Interviewer: The target is the Coatomer beta subunit appendage platform domain-containing protein: MGDLKLVERPQNYTLAPESSKQIKANIKVSSTETGVIFGNIVYETSNVLERTVVVLNDIHIDIMDYISPAVCSDTAFRTMWAEFEWENKVAVNTVIQDEKEFLNHIIKSINMKCLTAPSALDGECGFLAANLYAKSIFGEDALVNLSIEKQADGKLSGYIRIRSKTQGIALSLGDKITLKQKGGR

The starting minibinder is: EEELLKRANFNGSKEEREDFIEDLFGMLATSLDSSKKRELLKLYKSYDGSDAKEMADRMIKIAFQ

The predicted pose of the binder on its target:
Amino acid sequence: MGDLKLVERPQNYTLAPESSKQIKANIKVSSTETGVIFGNIVYETSNVLERTVVVLNDIHIDIMDYISPAVCSDTAFRTMWAEFEWENKVAVNTVIQDEKEFLNHIIKSINMKCLTAPSALDGECGFLAANLYAKSIFGEDALVNLSIEKQADGKLSGYIRIRSKTQGIALSLGDKITLKQKGGR
Amino acid sequence: EEELLKRANFNGSKEEREDFIEDLFGMLATSLDSSKKRELLKLYKSYDGSDAKEMADRMIKIAFQ
């Protein structure tokens, strides 16, 4: 939809009874957008004047399809952190009670690379902070700073901050983190 | 370290000053061992929203000592 474009023209196919055909299509993306792809199959049988339309299930494109783990220096990360105008701040809300388990869950959920050295990830003091980094397919930087503290009752609290030059990346990544952090999903 | 203060709003509302100190704390803590993290955390928790520049300077001093 929006900036998503089908590369190939739709083609017509004739299938024998009880046969099947797999069709592949390419989509071109011109910007970092989320969206939904819709499709229909229109077919005719031995009754040439009659058409049947089958509405296909939607295909959803989200932010995780556009970003990949990447590496940058601590200096580069901090420079971008200070310069980027768009921030989304998500309060920690999770059933996970172990700081390192939570961090690993987040890393696996959002296609980002943890830049923080293992020596700085010691959770024995009841507090953990980490920097996560990714780039989009268009070269856009996504920055996350996670800080969590174990409370007296054993639950984790804290904040996950997201920064980007692109408001859409900051908002979409924040939405994904909000859903994924809860644990069990 | 000078870059970390670039976004500072030392003359903002109490909420804005507290948010900046929180942001600074999270960023500094990513490079510290356990003993320095404890020291920084204790200082951070003492912040009452007053002189944010003084607090930021103290936090940076701990992180880079």

Designer: All structures and binding outcomes here are computed predictions, not measurements.

Interviewer: What do D19E and T30V do, in the binder's second helix?

Designer: Asp19 forms salt bridges with the target's Lys89 and Arg161, while Thr30 lies against target residues Ala129 to Asn131, hydrogen bonding to Asn131. The pair gives a predicted loss. Glu19 loses both bridges but remains near the target's negative Glu87, and Val30 has no hydroxyl for the hydrogen bond. Either could be responsible.

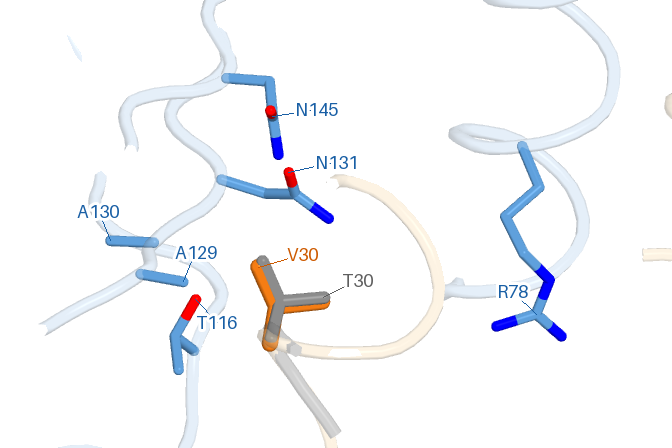
T30V beside target Ala129 to Asn131, with the old side chain gray, the new one orange and the target's residues blue. Here and below, any dashes link polar atoms that lie close in one sampled model; a bond that most other predictions lack is treated as absent in the text.

Interviewer: What about D19E with R7Y and L32V?

Designer: Arg7, in the first helix, touches the target's Ala82 and bonds to its Phe84 backbone, close to positive Arg163. Leu32, in a loop, grazes target Ala120. This variant underperforms in silico. It has no reliable placement on the target, so contacts cannot explain why.

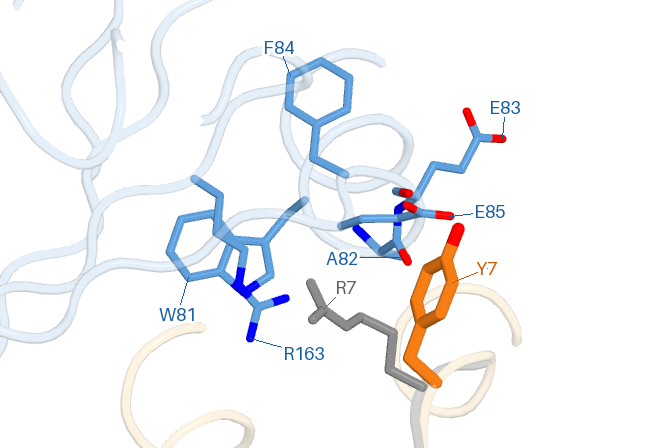
R7Y, laid onto the parent's pose, near target Ala82, Phe84 and Arg163.

Interviewer: And D19I, D23S and R38I?

Designer: Near Asp19, the binder's Asp23 bonds to target Trp81 and pairs with Arg163. Arg38, in the third helix, rests against target Cys125. The changes are predicted to diminish binding. The pose is uncertain, though removing two acids facing a largely basic patch may contribute.

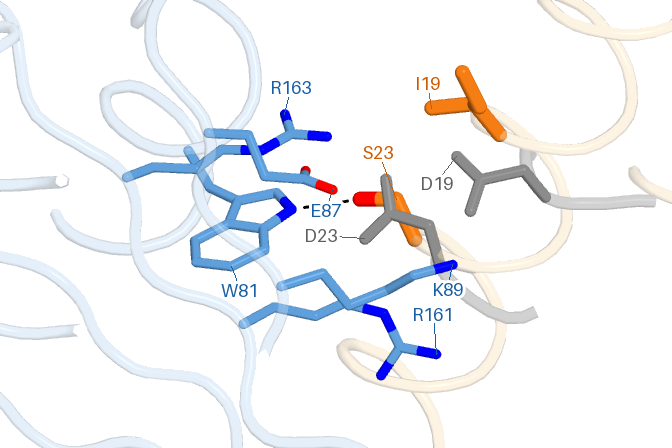
D23S and D19I near target Trp81, Lys89, Arg161 and Arg163.

Interviewer: How does M27Q fare?

Designer: Met27, in the second helix, nestles among the target's Phe77, Arg78, Trp81 and Asn145. The prediction is essentially unchanged, so the parent stays. Gln27 keeps the Trp81 contact and hydrogen bonds to Asn131, perhaps offsetting lost packing.

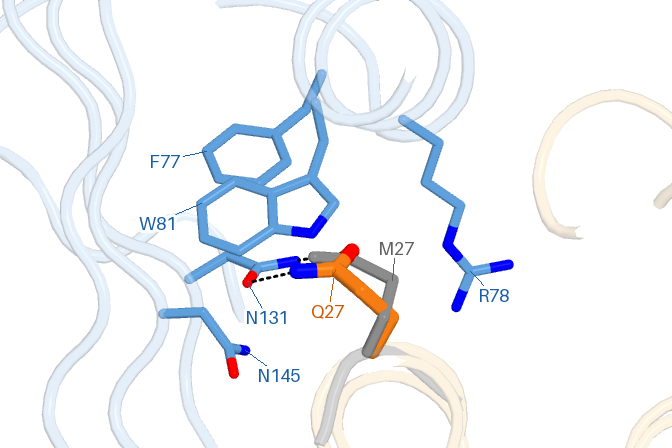
M27Q among target Phe77, Arg78, Trp81 and Asn131.

Interviewer: What of K37L and K45S, in the third helix?

Designer: Lys37 bonds to the target backbone at Ala120 and Asp122, and Lys45 pairs with target Glu149. The result is a predicted loss, with no trustworthy pose. Neither replacement carries a positive charge, which may matter beside these oxygen-rich partners.

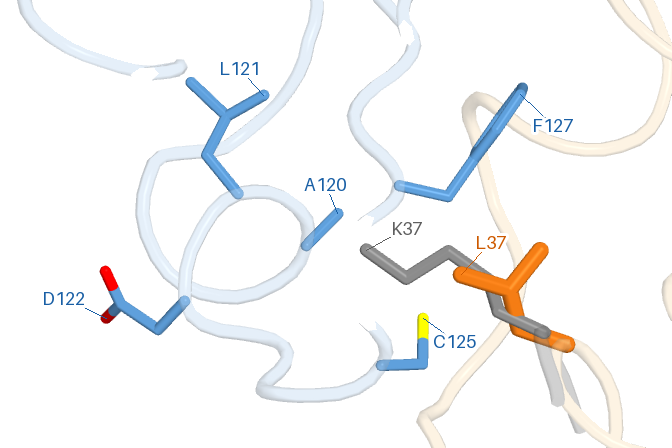
K37L near target Ala120, Asp122 and Cys125.

Interviewer: And D19N with E22M?

Designer: Both of these second-helix acids pair with the target's Lys89 and Arg161, and Glu22 also touches Tyr159. The variant underperforms in silico. Asn19 retains only a hydrogen bond to Lys89, while Met22 leans against Lys89 and Tyr159. Neutral contacts seem a poor substitute for the combined salt bridges.

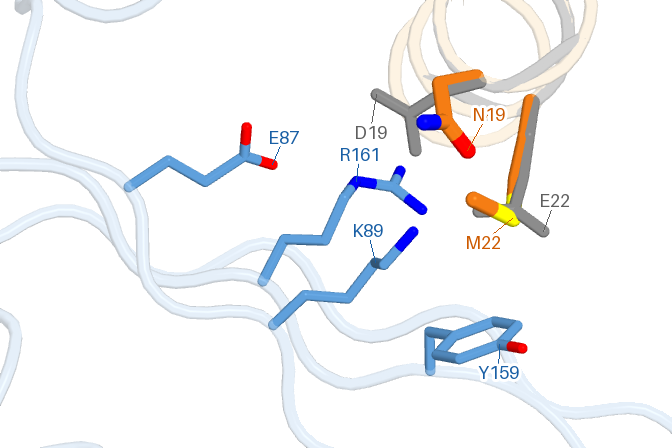
E22M and D19N facing target Lys89, Tyr159 and Arg161.

Interviewer: What happens with T30Y?

Designer: Thr30 has its hydrogen bond to the target's Asn131. Tyrosine there is predicted to diminish binding. It bonds to target Asp74 and Arg78 instead and touches more residues. The ring may be too bulky for the site, but the contacts do not settle that.

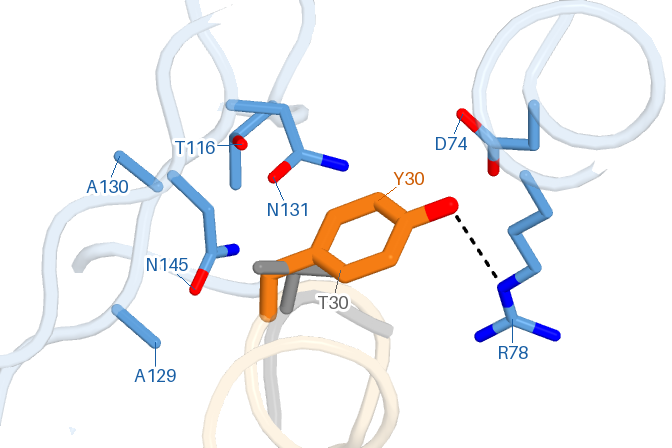
T30Y near target Asp74, Arg78 and Asn131.

Interviewer: How about R7H and A29S?

Designer: Arg7 holds the target's Phe84 backbone, and Ala29, in the second helix, sits against target Phe127. This is a large predicted loss, with no dependable pose. A hydroxyl might suit that aromatic surface poorly, but the two effects cannot be separated.

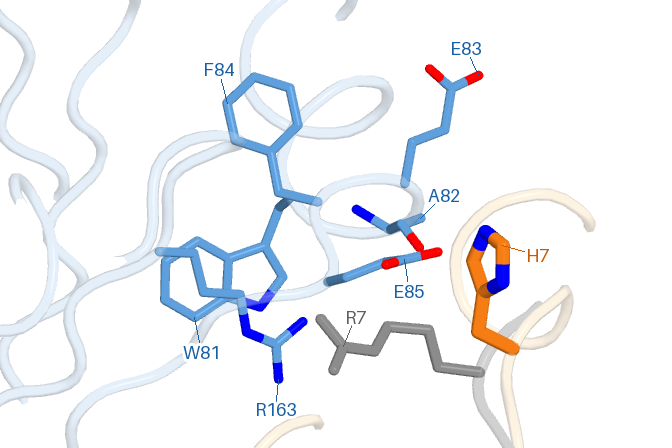
R7H, laid onto the parent's pose, near target Ala82, Phe84 and Arg163.

Interviewer: And F25L?

Designer: Phe25, also in the second helix, meets the same target Phe127. Leucine gives a predicted gain, and this variant becomes the parent. Leu25 keeps the contact, and the binder's Lys37 and Leu41 now reach the ring too. The smaller side chain probably lets these neighbors close in.

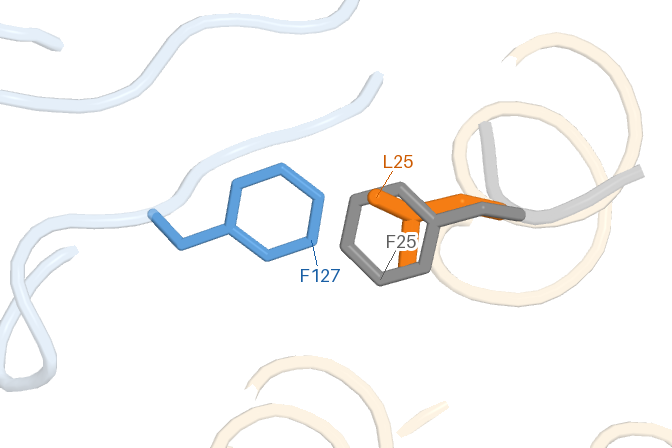
F25L beside target Phe127.

Interviewer: What do D19S and R38K do?

Designer: Asp19 bridges to the target's Lys89 and Arg161, and Arg38 touches its Cys125. Together the changes underperform in silico. Lys38 preserves its contact, whereas Ser19 only brushes Lys89, making the lost acid the likelier cause. The binder also loses hydrogen bonds to target Asp122.

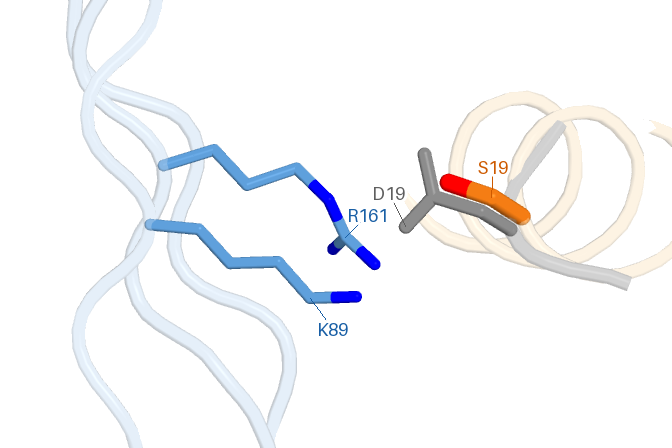
D19S near target Lys89 and Arg161.

Interviewer: What about R7E, D23S and F64Y?

Designer: Arg7 lies against the target's like-charged Arg163, which Asp23 pairs with. Phe64, in the fourth helix, skims target Arg78. The combination is predicted to boost binding, and all three changes carry forward. Glu7 takes over the Arg163 salt bridge, Ser23 rests against target Arg161, and Tyr64 hydrogen bonds to Arg78. Turning repulsion into attraction plausibly helps, though no change is isolated.

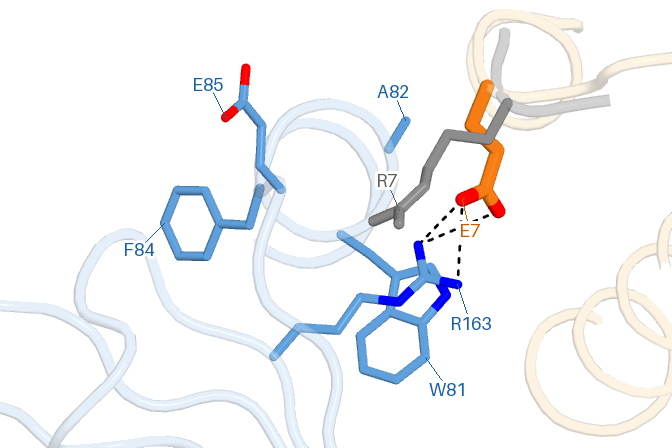
R7E near target Ala82 and Arg163.

Interviewer: And E22Q with S31T?

Designer: Glu22 pairs with the target's Lys89 and Arg161, while Ser31, in the second helix, bonds to its Arg78. Predicted binding holds level, and the parent stays. Gln22 hydrogen bonds to target Ser147 and Arg161, possibly compensating for the lost charge. Thr31 makes only glancing contacts.

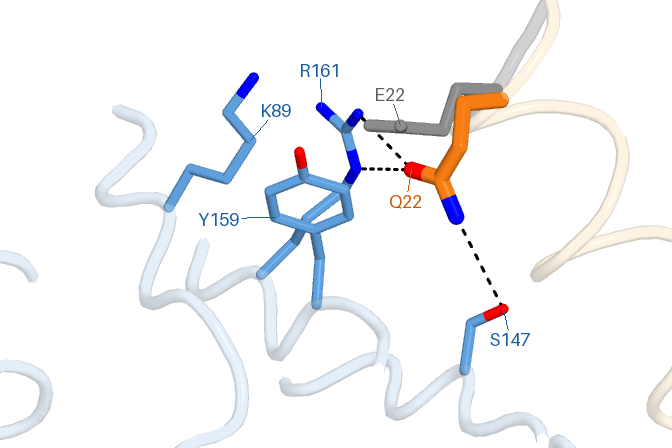
E22Q near target Lys89, Ser147, Tyr159 and Arg161.

Interviewer: How do E3Q, E22Y and M27L fare?

Designer: Glu3, in the first helix, bonds to target Thr79. Glu22 has its two salt bridges, and Met27 spans the target's Phe77, Arg78, Trp81, Asn131 and Asn145. The outcome is a predicted loss. Gln3 loses its bond, Tyr22 trades the bridges for contacts with target Phe127 and Ser147, and Leu27 misses both asparagines. The binder's Lys45 also parts from target Glu149, so the cost may be shared.

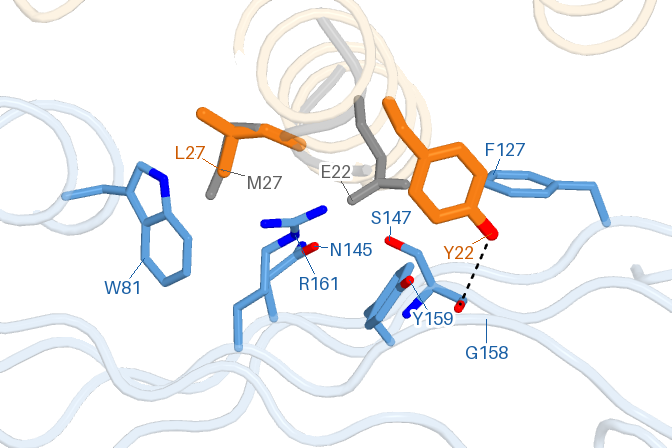
M27L and E22Y near target Trp81, Phe127, Ser147 and Tyr159.

Interviewer: What of E22D and T30Q?

Designer: Glu22 reaches the target's Lys89, Tyr159 and Arg161, and Thr30 bonds to its Arg78 and Asn131. This variant outperforms the parent in silico and replaces it. Asp22 keeps just the Arg161 bridge. Gln30 still lies along Ala129 to Asn131 and bonds to target Asp74 and Thr116. That longer polar reach may help, but either change could account for the gain.

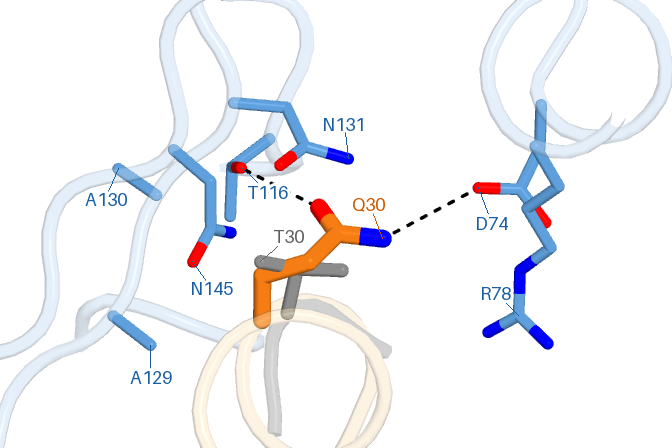
T30Q near target Asp74, Thr116 and Asn131.

Interviewer: And Q30T, S31T and I60M?

Designer: Gln30 bonds to the target's Asp74 and Thr116, Ser31 now only skirts its Arg78 and Ala120, and Ile60, in the fourth helix, has no lasting target contact. The prediction hardly moves, so the parent stays. Thr30 bonds to target Asn131 and Thr31 to Arg78, while Met60 stays clear. Glutamine therefore seems to be one workable option at position 30.

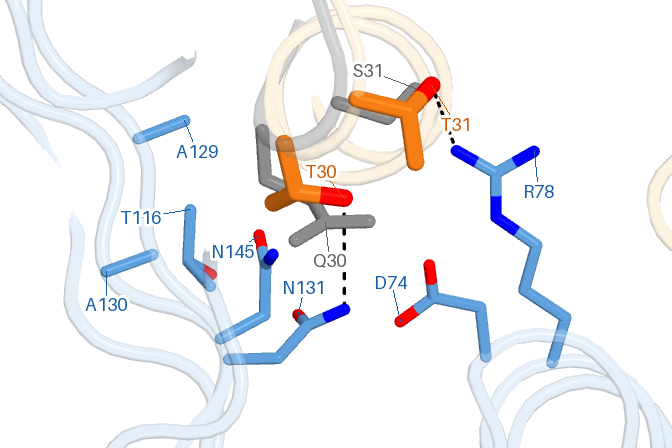
Q30T and S31T near target Asp74, Arg78, Thr116 and Asn131.

Interviewer: What does S31T do alone?

Designer: Ser31 lightly touches the target's Arg78 and Ala120. Here threonine is predicted to diminish binding. Thr31 adds little contact, and the binder's Tyr64 loses its Arg78 bond. Since S31T also appears in variants that hold level, its cost probably depends on the accompanying residues.

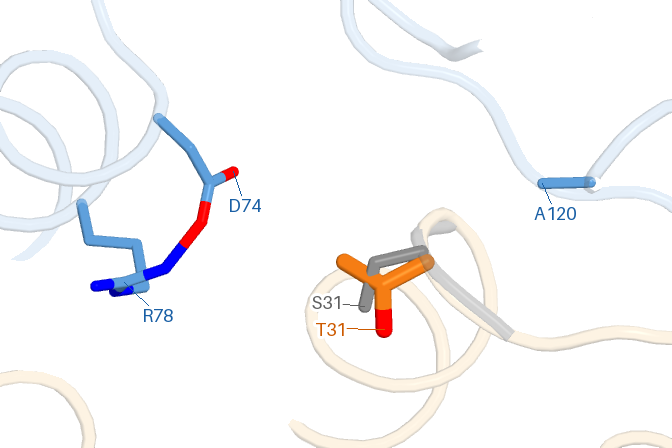
S31T near target Asp74, Arg78 and Ala120.

Interviewer: How about E3K, Q30N and L41Q?

Designer: Glu3 now grazes the target's Thr79 and Ala82, Gln30 bonds to its Asp74 and Thr116, and Leu41, in the third helix, covers its Phe127. The variant underperforms by a wide margin in silico. Lys3 touches Thr79, the shorter Asn30 bonds to target Asn131 instead, and Gln41 puts a polar group against Phe127. The binder's Leu4 also leaves target Arg78. Weakened hydrophobic packing may contribute, but no single cause stands out.

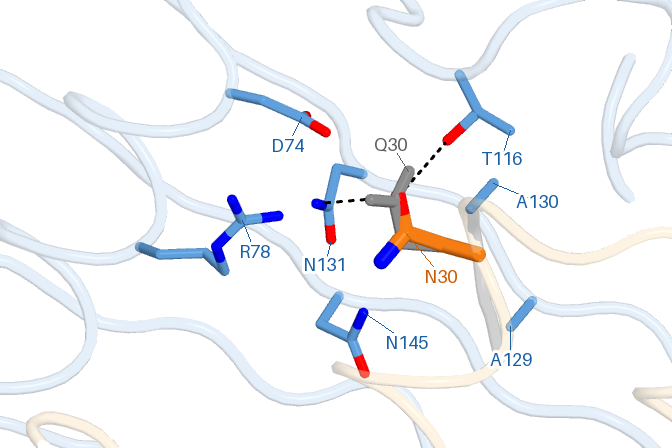
Q30N near target Asp74, Thr116 and Asn131.

Interviewer: Which design is best overall?

Designer: It combines R7E, E22D, D23S, F25L, T30Q and F64Y, a large predicted gain over the start, with a confidently modelled interface: EEELLKEANFNGSKEEREDFIDSLLGMLAQSLDSSKKRELLKLYKSYDGSDAKEMADRMIKIAYQ

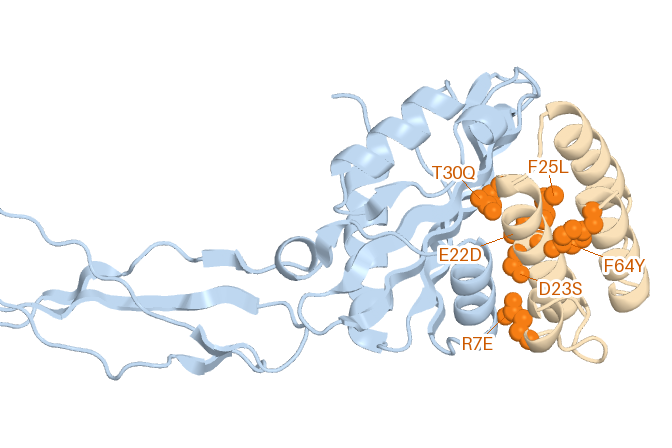
The final complex, with the target pale blue, the binder pale orange and side chains that differ from the start as orange spheres.

Interviewer: What does this target want from a binder?

Designer: The predictions favor acids facing the target's Lys89, Arg161 and Arg163, supplied by the binder's Asp19, Asp22 and Glu7. Every variant replacing Asp19 fares worse, even with glutamate, although it never changes alone. Position 22 can accept glutamine.

They also favor modest hydrophobic side chains around target Phe127: Leu25, Ala29 and Leu41. Binder position 27 takes methionine or glutamine against target Trp81, and position 30 suits glutamine or threonine, with their hydrogen bonds. At the edges, the binder's Lys37 and Lys45 engage the target's Ala120 backbone and Glu149, while its Tyr64 bonds to target Arg78.

The predictions argue against tyrosine at position 30 and S31T on its own. More tentatively, since the evidence comes from combined changes, they discourage removing those two lysines or placing polar groups at positions 29 and 41.